Reshaping a nanobody against a bacterial DUF4365 protein

The surface this nanobody covers is built from several beta strands, the loops beside them and a short stretch of helix, with oily and charged side chains close together. It belongs to a bacterial DUF4365 domain-containing protein. All the structures and binding effects described here are computed, and none has been measured.

The target sequence, possibly one domain of the full protein: MFDYGIDGEVEFRDNSGQPSGRKIYVQLKSGNSYLRTRRSDGREIFDVKHERHLEYWLSQPVDVFLVIRQTDERTGEQTIRWMNVTSYLKNRSDKQSRQIVFDGEPLTMKAVWTLRDDYFPRRSSS

The starting nanobody: QVQLVESGGGLVQAGGSLRLSCAASGSTEPFQFEGWYRQAPGKQRELVAAILGGILTIYADSVKGRFTLSRDNAKNTVYLQMNSLKPEDTAVYYCNVVVRYEYWGQGTQVTVSS

Positions are counted straight along each chain, without an antibody numbering scheme. Each step makes substitutions in the template, the best nanobody so far, and is compared with it. CDR1, CDR2 and CDR3 are the nanobody's binding loops.

What happens with V to I at position 98, in CDR3?

Result: The substitution is predicted to weaken binding. Valine rests against the target's Q78, and the longer isoleucine reaches R69 as well, while the nanobody's I55 loses touch with the target's W113. The extra bulk may nudge the nanobody out of place.

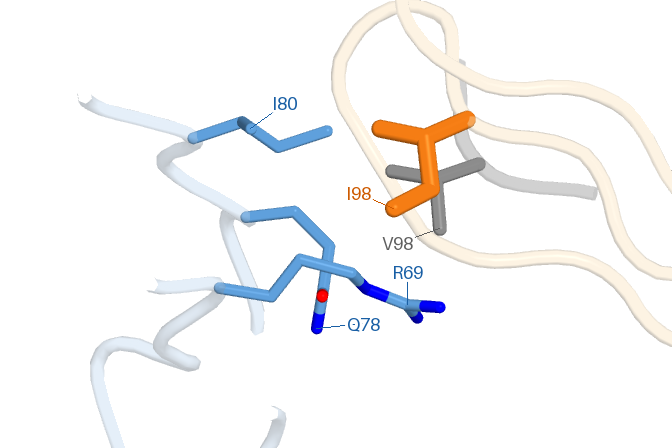
V to I at position 98 beside target R69, Q78 and I80, with the old side chain gray, the new one orange and target residues blue. Each close-up shows one of several predicted models, with close polar atoms joined by dashes; the discussion ignores those that don't recur across predictions.

What about F to T at position 33, in CDR1?

Result: Weaker binding is predicted. The phenylalanine ring lies against the target's R69 and I80, but threonine reaches only I80. The nanobody's N96 also loses its hydrogen bond to R69, suggesting that the ring helps hold that arginine in position.

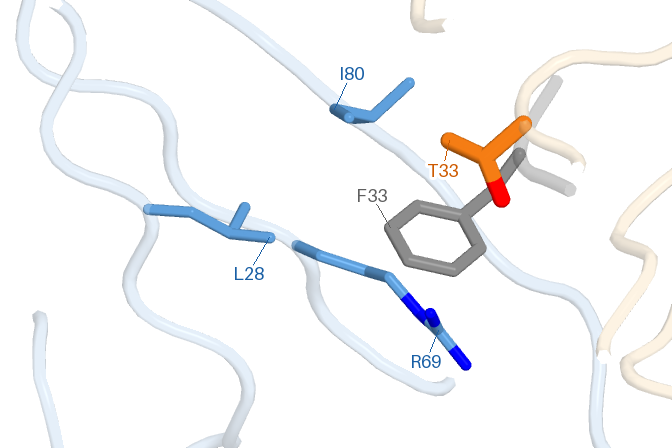
F to T at position 33, with target L28, R69 and I80.

How does Q to F at position 32, in CDR1, fare alongside R to K at position 100, in CDR3?

Result: Together they are predicted to weaken binding sharply. Phenylalanine still touches the target's I80 but cannot make glutamine's hydrogen bond to the Q78 backbone. Lysine keeps the backbone pairing with Q78 yet loses arginine's salt bridge to E77. Either loss could matter.

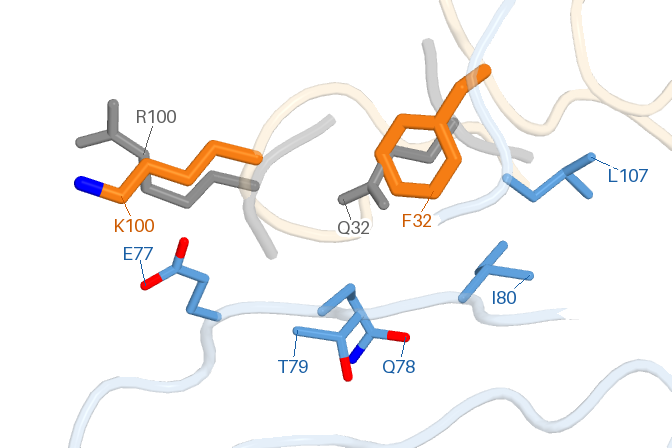
Q to F at position 32 and R to K at position 100, with target E77, Q78 and I80.

What does G to S at position 53, in CDR2, do?

Result: Predicted binding is essentially unchanged, so the template keeps glycine. Serine trades a backbone hydrogen bond with the target's M109 for a bond to the L107 backbone and contact with T108. The nanobody's I55 slips off W113, and the gains and losses seem to cancel.

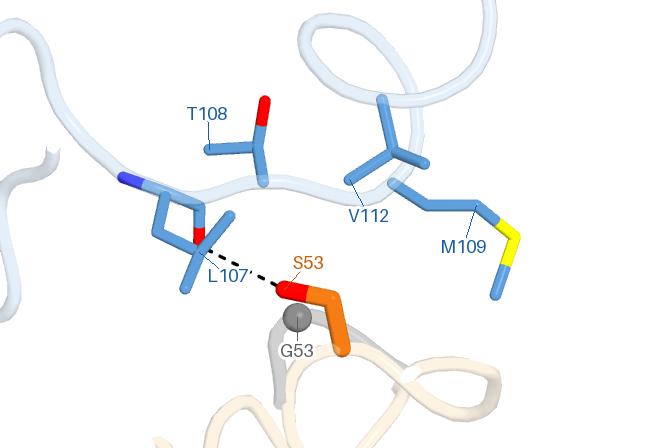
G to S at position 53, with target L107, T108 and M109.

And L to S at position 52, also in CDR2?

Result: This is predicted to weaken binding greatly. Leucine sits against the target's hydrophobic V67 and L107, which a small polar serine would cover poorly. That explanation is an inference, since the variant has no reliable modelled position on the target.

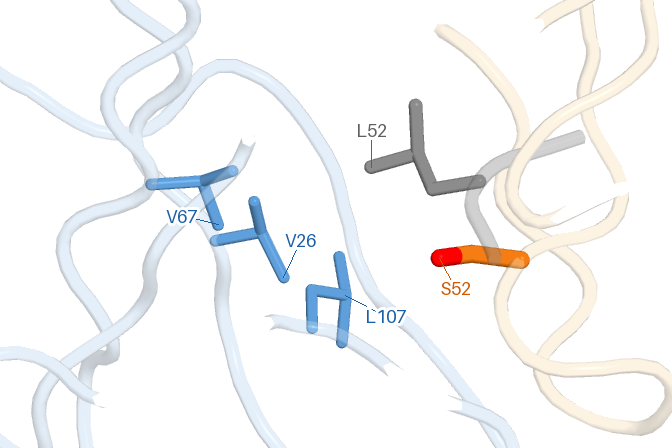
L to S at position 52, with target V26, V67 and L107.

What follows from two CDR2 substitutions, G to N at position 53 and L to Q at position 56?

Result: Predicted binding falls steeply. In the template, glycine bonds to the target's M109 backbone and leucine lies on V10 and W82. The variant cannot be placed with confidence. A polar amide may suit leucine's oily site badly, but asparagine could also be responsible.

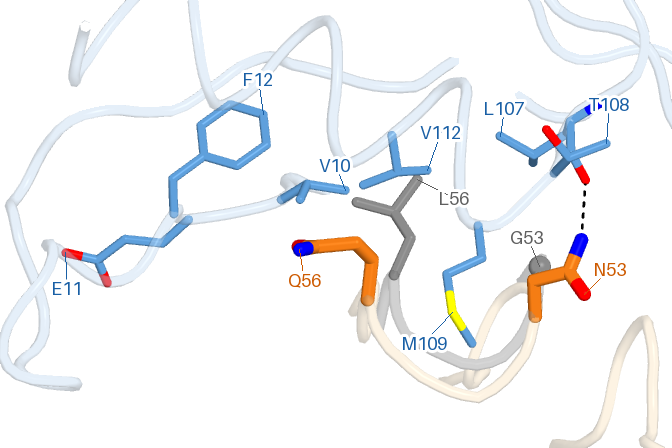
G to N at position 53 and L to Q at position 56, with target V10, L107 and M109.

How about L to W at position 56, in CDR2, with Y to S at position 101, in CDR3?

Result: The pair is predicted to weaken binding considerably. Tryptophan keeps the target's V10 and W82 and adds F12, I24, V112 and L115. Serine only grazes G76 and E77, where tyrosine sat firmly, and the nanobody's Q32 leaves I80. Either a crowded tryptophan or the missing tyrosine could outweigh the added contacts.

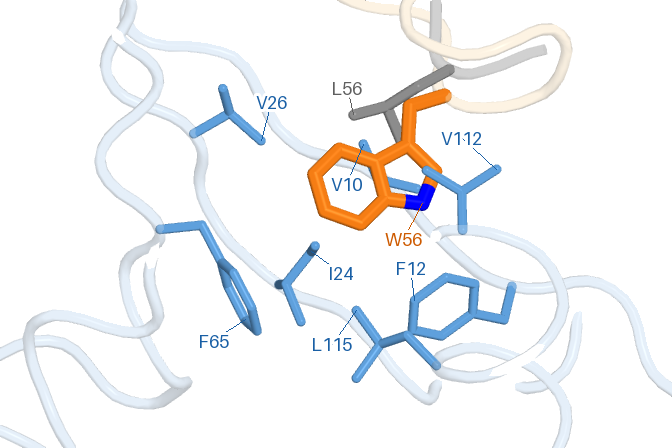
L to W at position 56, with target V10, F12, I24, V112 and L115.

What comes of G to A at position 53, in CDR2, with Y to H at position 101, in CDR3?

Result: These substitutions are predicted to strengthen binding, and both enter the template. Alanine gives up the backbone bond to the target's M109 but sets its methyl group against L107 and T108. Histidine keeps tyrosine's contact with G76 and E77 and adds a hydrogen bond to the G76 backbone. Either may account for the gain, which comes despite looser packing of the nanobody's Q32 on I80 and R100 on E77.

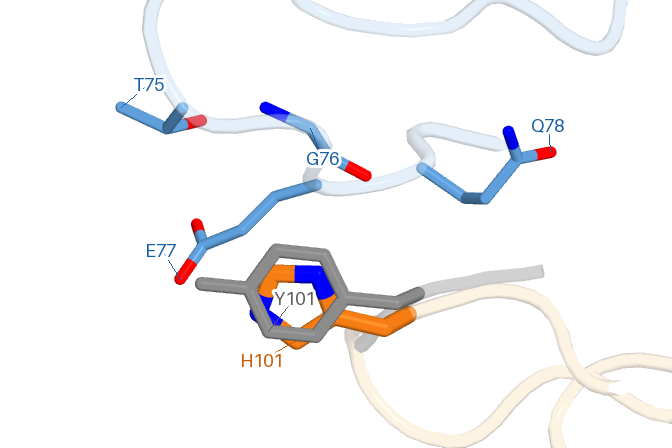
Y to H at position 101, with target T75, G76, E77 and Q78.

What if Q to S at position 32, in CDR1, joins I to R at position 58, in CDR2?

Result: Binding is predicted to be much weaker. Glutamine now only brushes the target, whereas isoleucine lies on its G8, V26 and L28. Putting a charge on that nonpolar patch is the likelier problem, though no dependable model of the complex emerges and the substitutions are not separated.

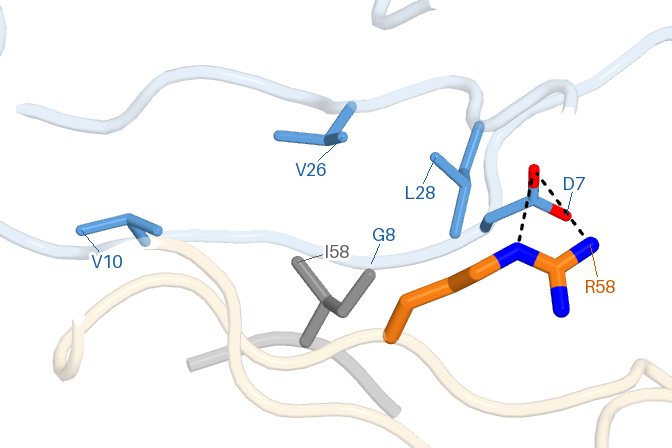
I to R at position 58, with target G8, V26 and L28.

What is the effect of N to W at position 96, in CDR3?

Result: It is predicted to weaken binding severely. Asparagine hydrogen-bonds to the target's R69, and the far larger tryptophan probably breaks that bond and crowds the site. The variant finds no convincing placement, so the details are uncertain.

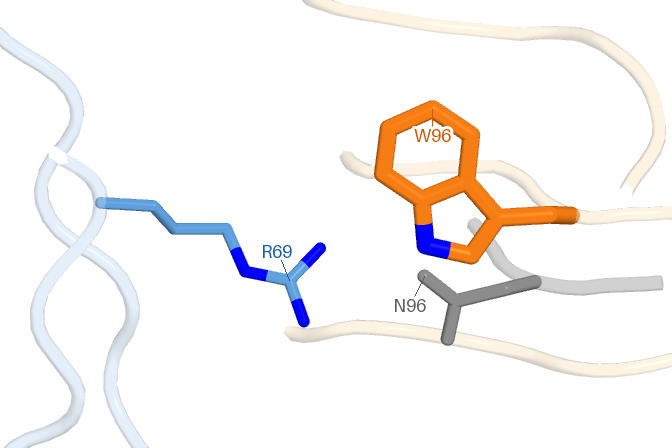
N to W at position 96, with target R69.

How do G to E at position 54 and I to F at position 58, both in CDR2, play out?

Result: They are predicted to strengthen binding, and both carry forward. Glutamate touches the target's M109, where glycine had no lasting contact. Phenylalanine keeps G8 and V26, releases L28 and spreads onto D7 and V10.

The nanobody's Y37 also gains a hydrogen bond to R69, its L47 takes over from F33 against L28, and its Y59 pairs backbones with the target's E9. The whole interface may be settling more closely, though neither substitution can be credited alone.

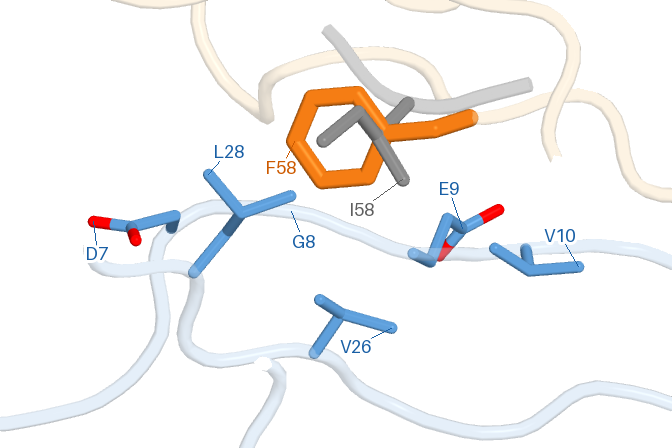
I to F at position 58, with target D7, G8, V10, V26 and L28.

What about F to I at position 33, in CDR1, with A to L at position 53, in CDR2?

Result: A large loss of binding is predicted. Isoleucine, like threonine earlier, keeps the target's I80 but misses R69. Leucine reaches beyond L107 and T108 to M109 and V112, while the nanobody's L47, E54 and F58 lose L28, M109 and V26, respectively. Leucine may wedge the surfaces apart, and the missing ring may add to the cost.

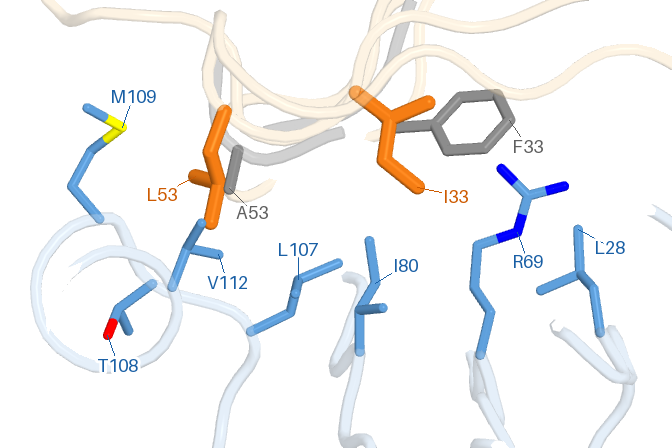
F to I at position 33 and A to L at position 53, with target R69, I80, L107 and M109.

How does V to I at position 98, in CDR3, behave in the current template?

Result: Here it is predicted to weaken binding sharply. Isoleucine again reaches the target's R69 as well as Q78. The nanobody's E102 loses its hydrogen bond to Q78, and H101 shifts its bond from the T75 backbone to that of G76. This corner seems to have little spare room.

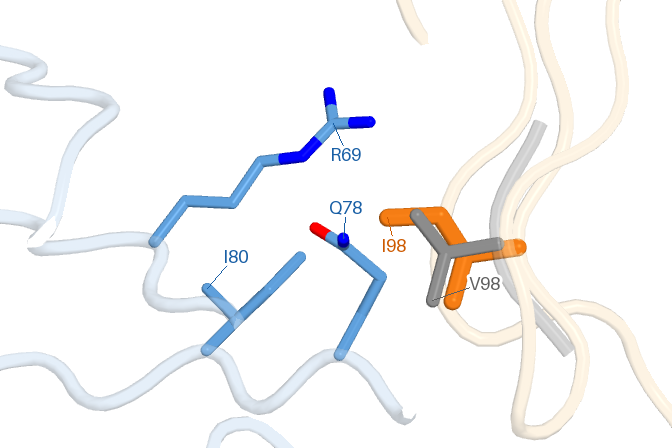
V to I at position 98 in the current template, with target R69, Q78 and I80.

What happens with E to R at position 54, in CDR2, and V to A at position 98, in CDR3?

Result: The combination is predicted to weaken binding greatly. Arginine still touches the target's M109 and alanine still touches Q78, so their own contacts explain little. However, the nanobody's E102 comes away from Q78, and its D61 loses a backbone bond with the target's D7. The charge reversal or the smaller side chain could be the cause.

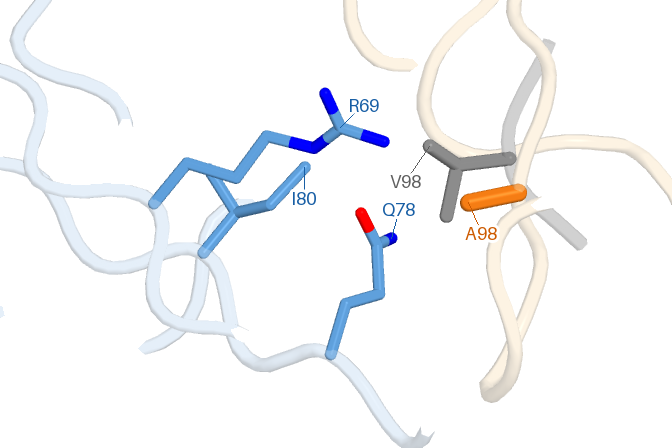
V to A at position 98, with target R69, Q78 and I80.

And L to I at position 56, in CDR2, with E to D at position 102, in CDR3?

Result: Predicted binding drops a long way. Isoleucine keeps the target's V10, W82 and V112 but misses F12. The shorter aspartate keeps the salt bridge to R69 but loses the hydrogen bond to Q78. The nanobody's F58 also leaves V10, and its Y59 and D61 lose their backbone bonds to E9 and D7. Shape and reach appear to matter even when the chemistry is conserved.

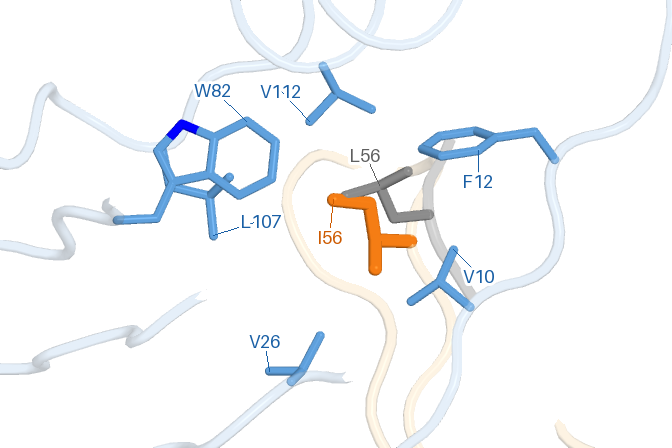
L to I at position 56, with target V10, F12, W82 and V112.

What does I to E at position 55, in CDR2, do?

Result: The substitution is predicted to strengthen binding and joins the template. By now isoleucine touches only the target's V112. Glutamate lies along M109, V112 and W113 and hydrogen-bonds to W113. Its carbon stem can pack while its tip bonds, which plausibly outweighs the nanobody's F58 losing contact with V10.

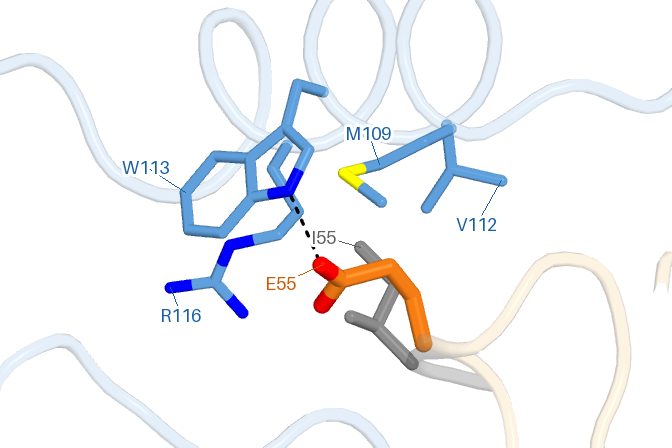
I to E at position 55, with target M109, V112, W113 and R116.

This template is the best design overall. It carries A53, E54, E55, F58 and H101, has a confidently modelled interface and is predicted to bind far more strongly than the starting nanobody.

Its sequence: QVQLVESGGGLVQAGGSLRLSCAASGSTEPFQFEGWYRQAPGKQRELVAAILAEELTFYADSVKGRFTLSRDNAKNTVYLQMNSLKPEDTAVYYCNVVVRHEYWGQGTQVTVSS

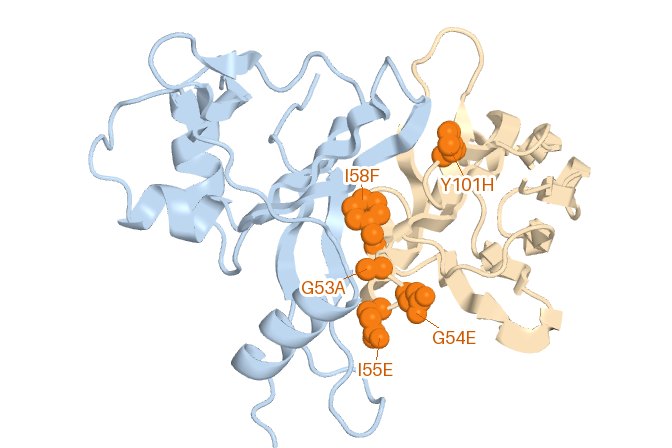
The whole final complex, with the target pale blue, the nanobody pale orange and side chains that differ from the start as orange spheres.

Against the target's hydrophobic surface, the predictions favor a well-fitted CDR2: leucine at 52 on L107, leucine at 56 among V10, F12, W82 and V112, and phenylalanine at 58 over G8 and V26. They favor a small residue at 53 and glutamates at 54 and 55 along the helix, with 55 bonding to W113. The choices at 53, 54, 58 and 101 rest on paired substitutions, so their individual value is less certain.

Around the target's R69, the predictions favor the nanobody's F33 ring, hydrogen bonds from Y37 and N96, and a salt bridge from E102, which also reaches Q78. Valine suits 98, R100 pairs backbones with Q78, and histidine at 101 bonds to the backbone around T75 and G76. The nanobody's Y59 and D61 add backbone bonds to the target's E9 and D7.

The predictions argue against losing the ring at 33, putting serine at 52 or adding bulk at 96 or 98. Less directly, they discourage large residues at 53, replacing leucine at 56 and placing a charge at 58. They favor side chains that fit their own site while preserving the hydrogen bonds around it.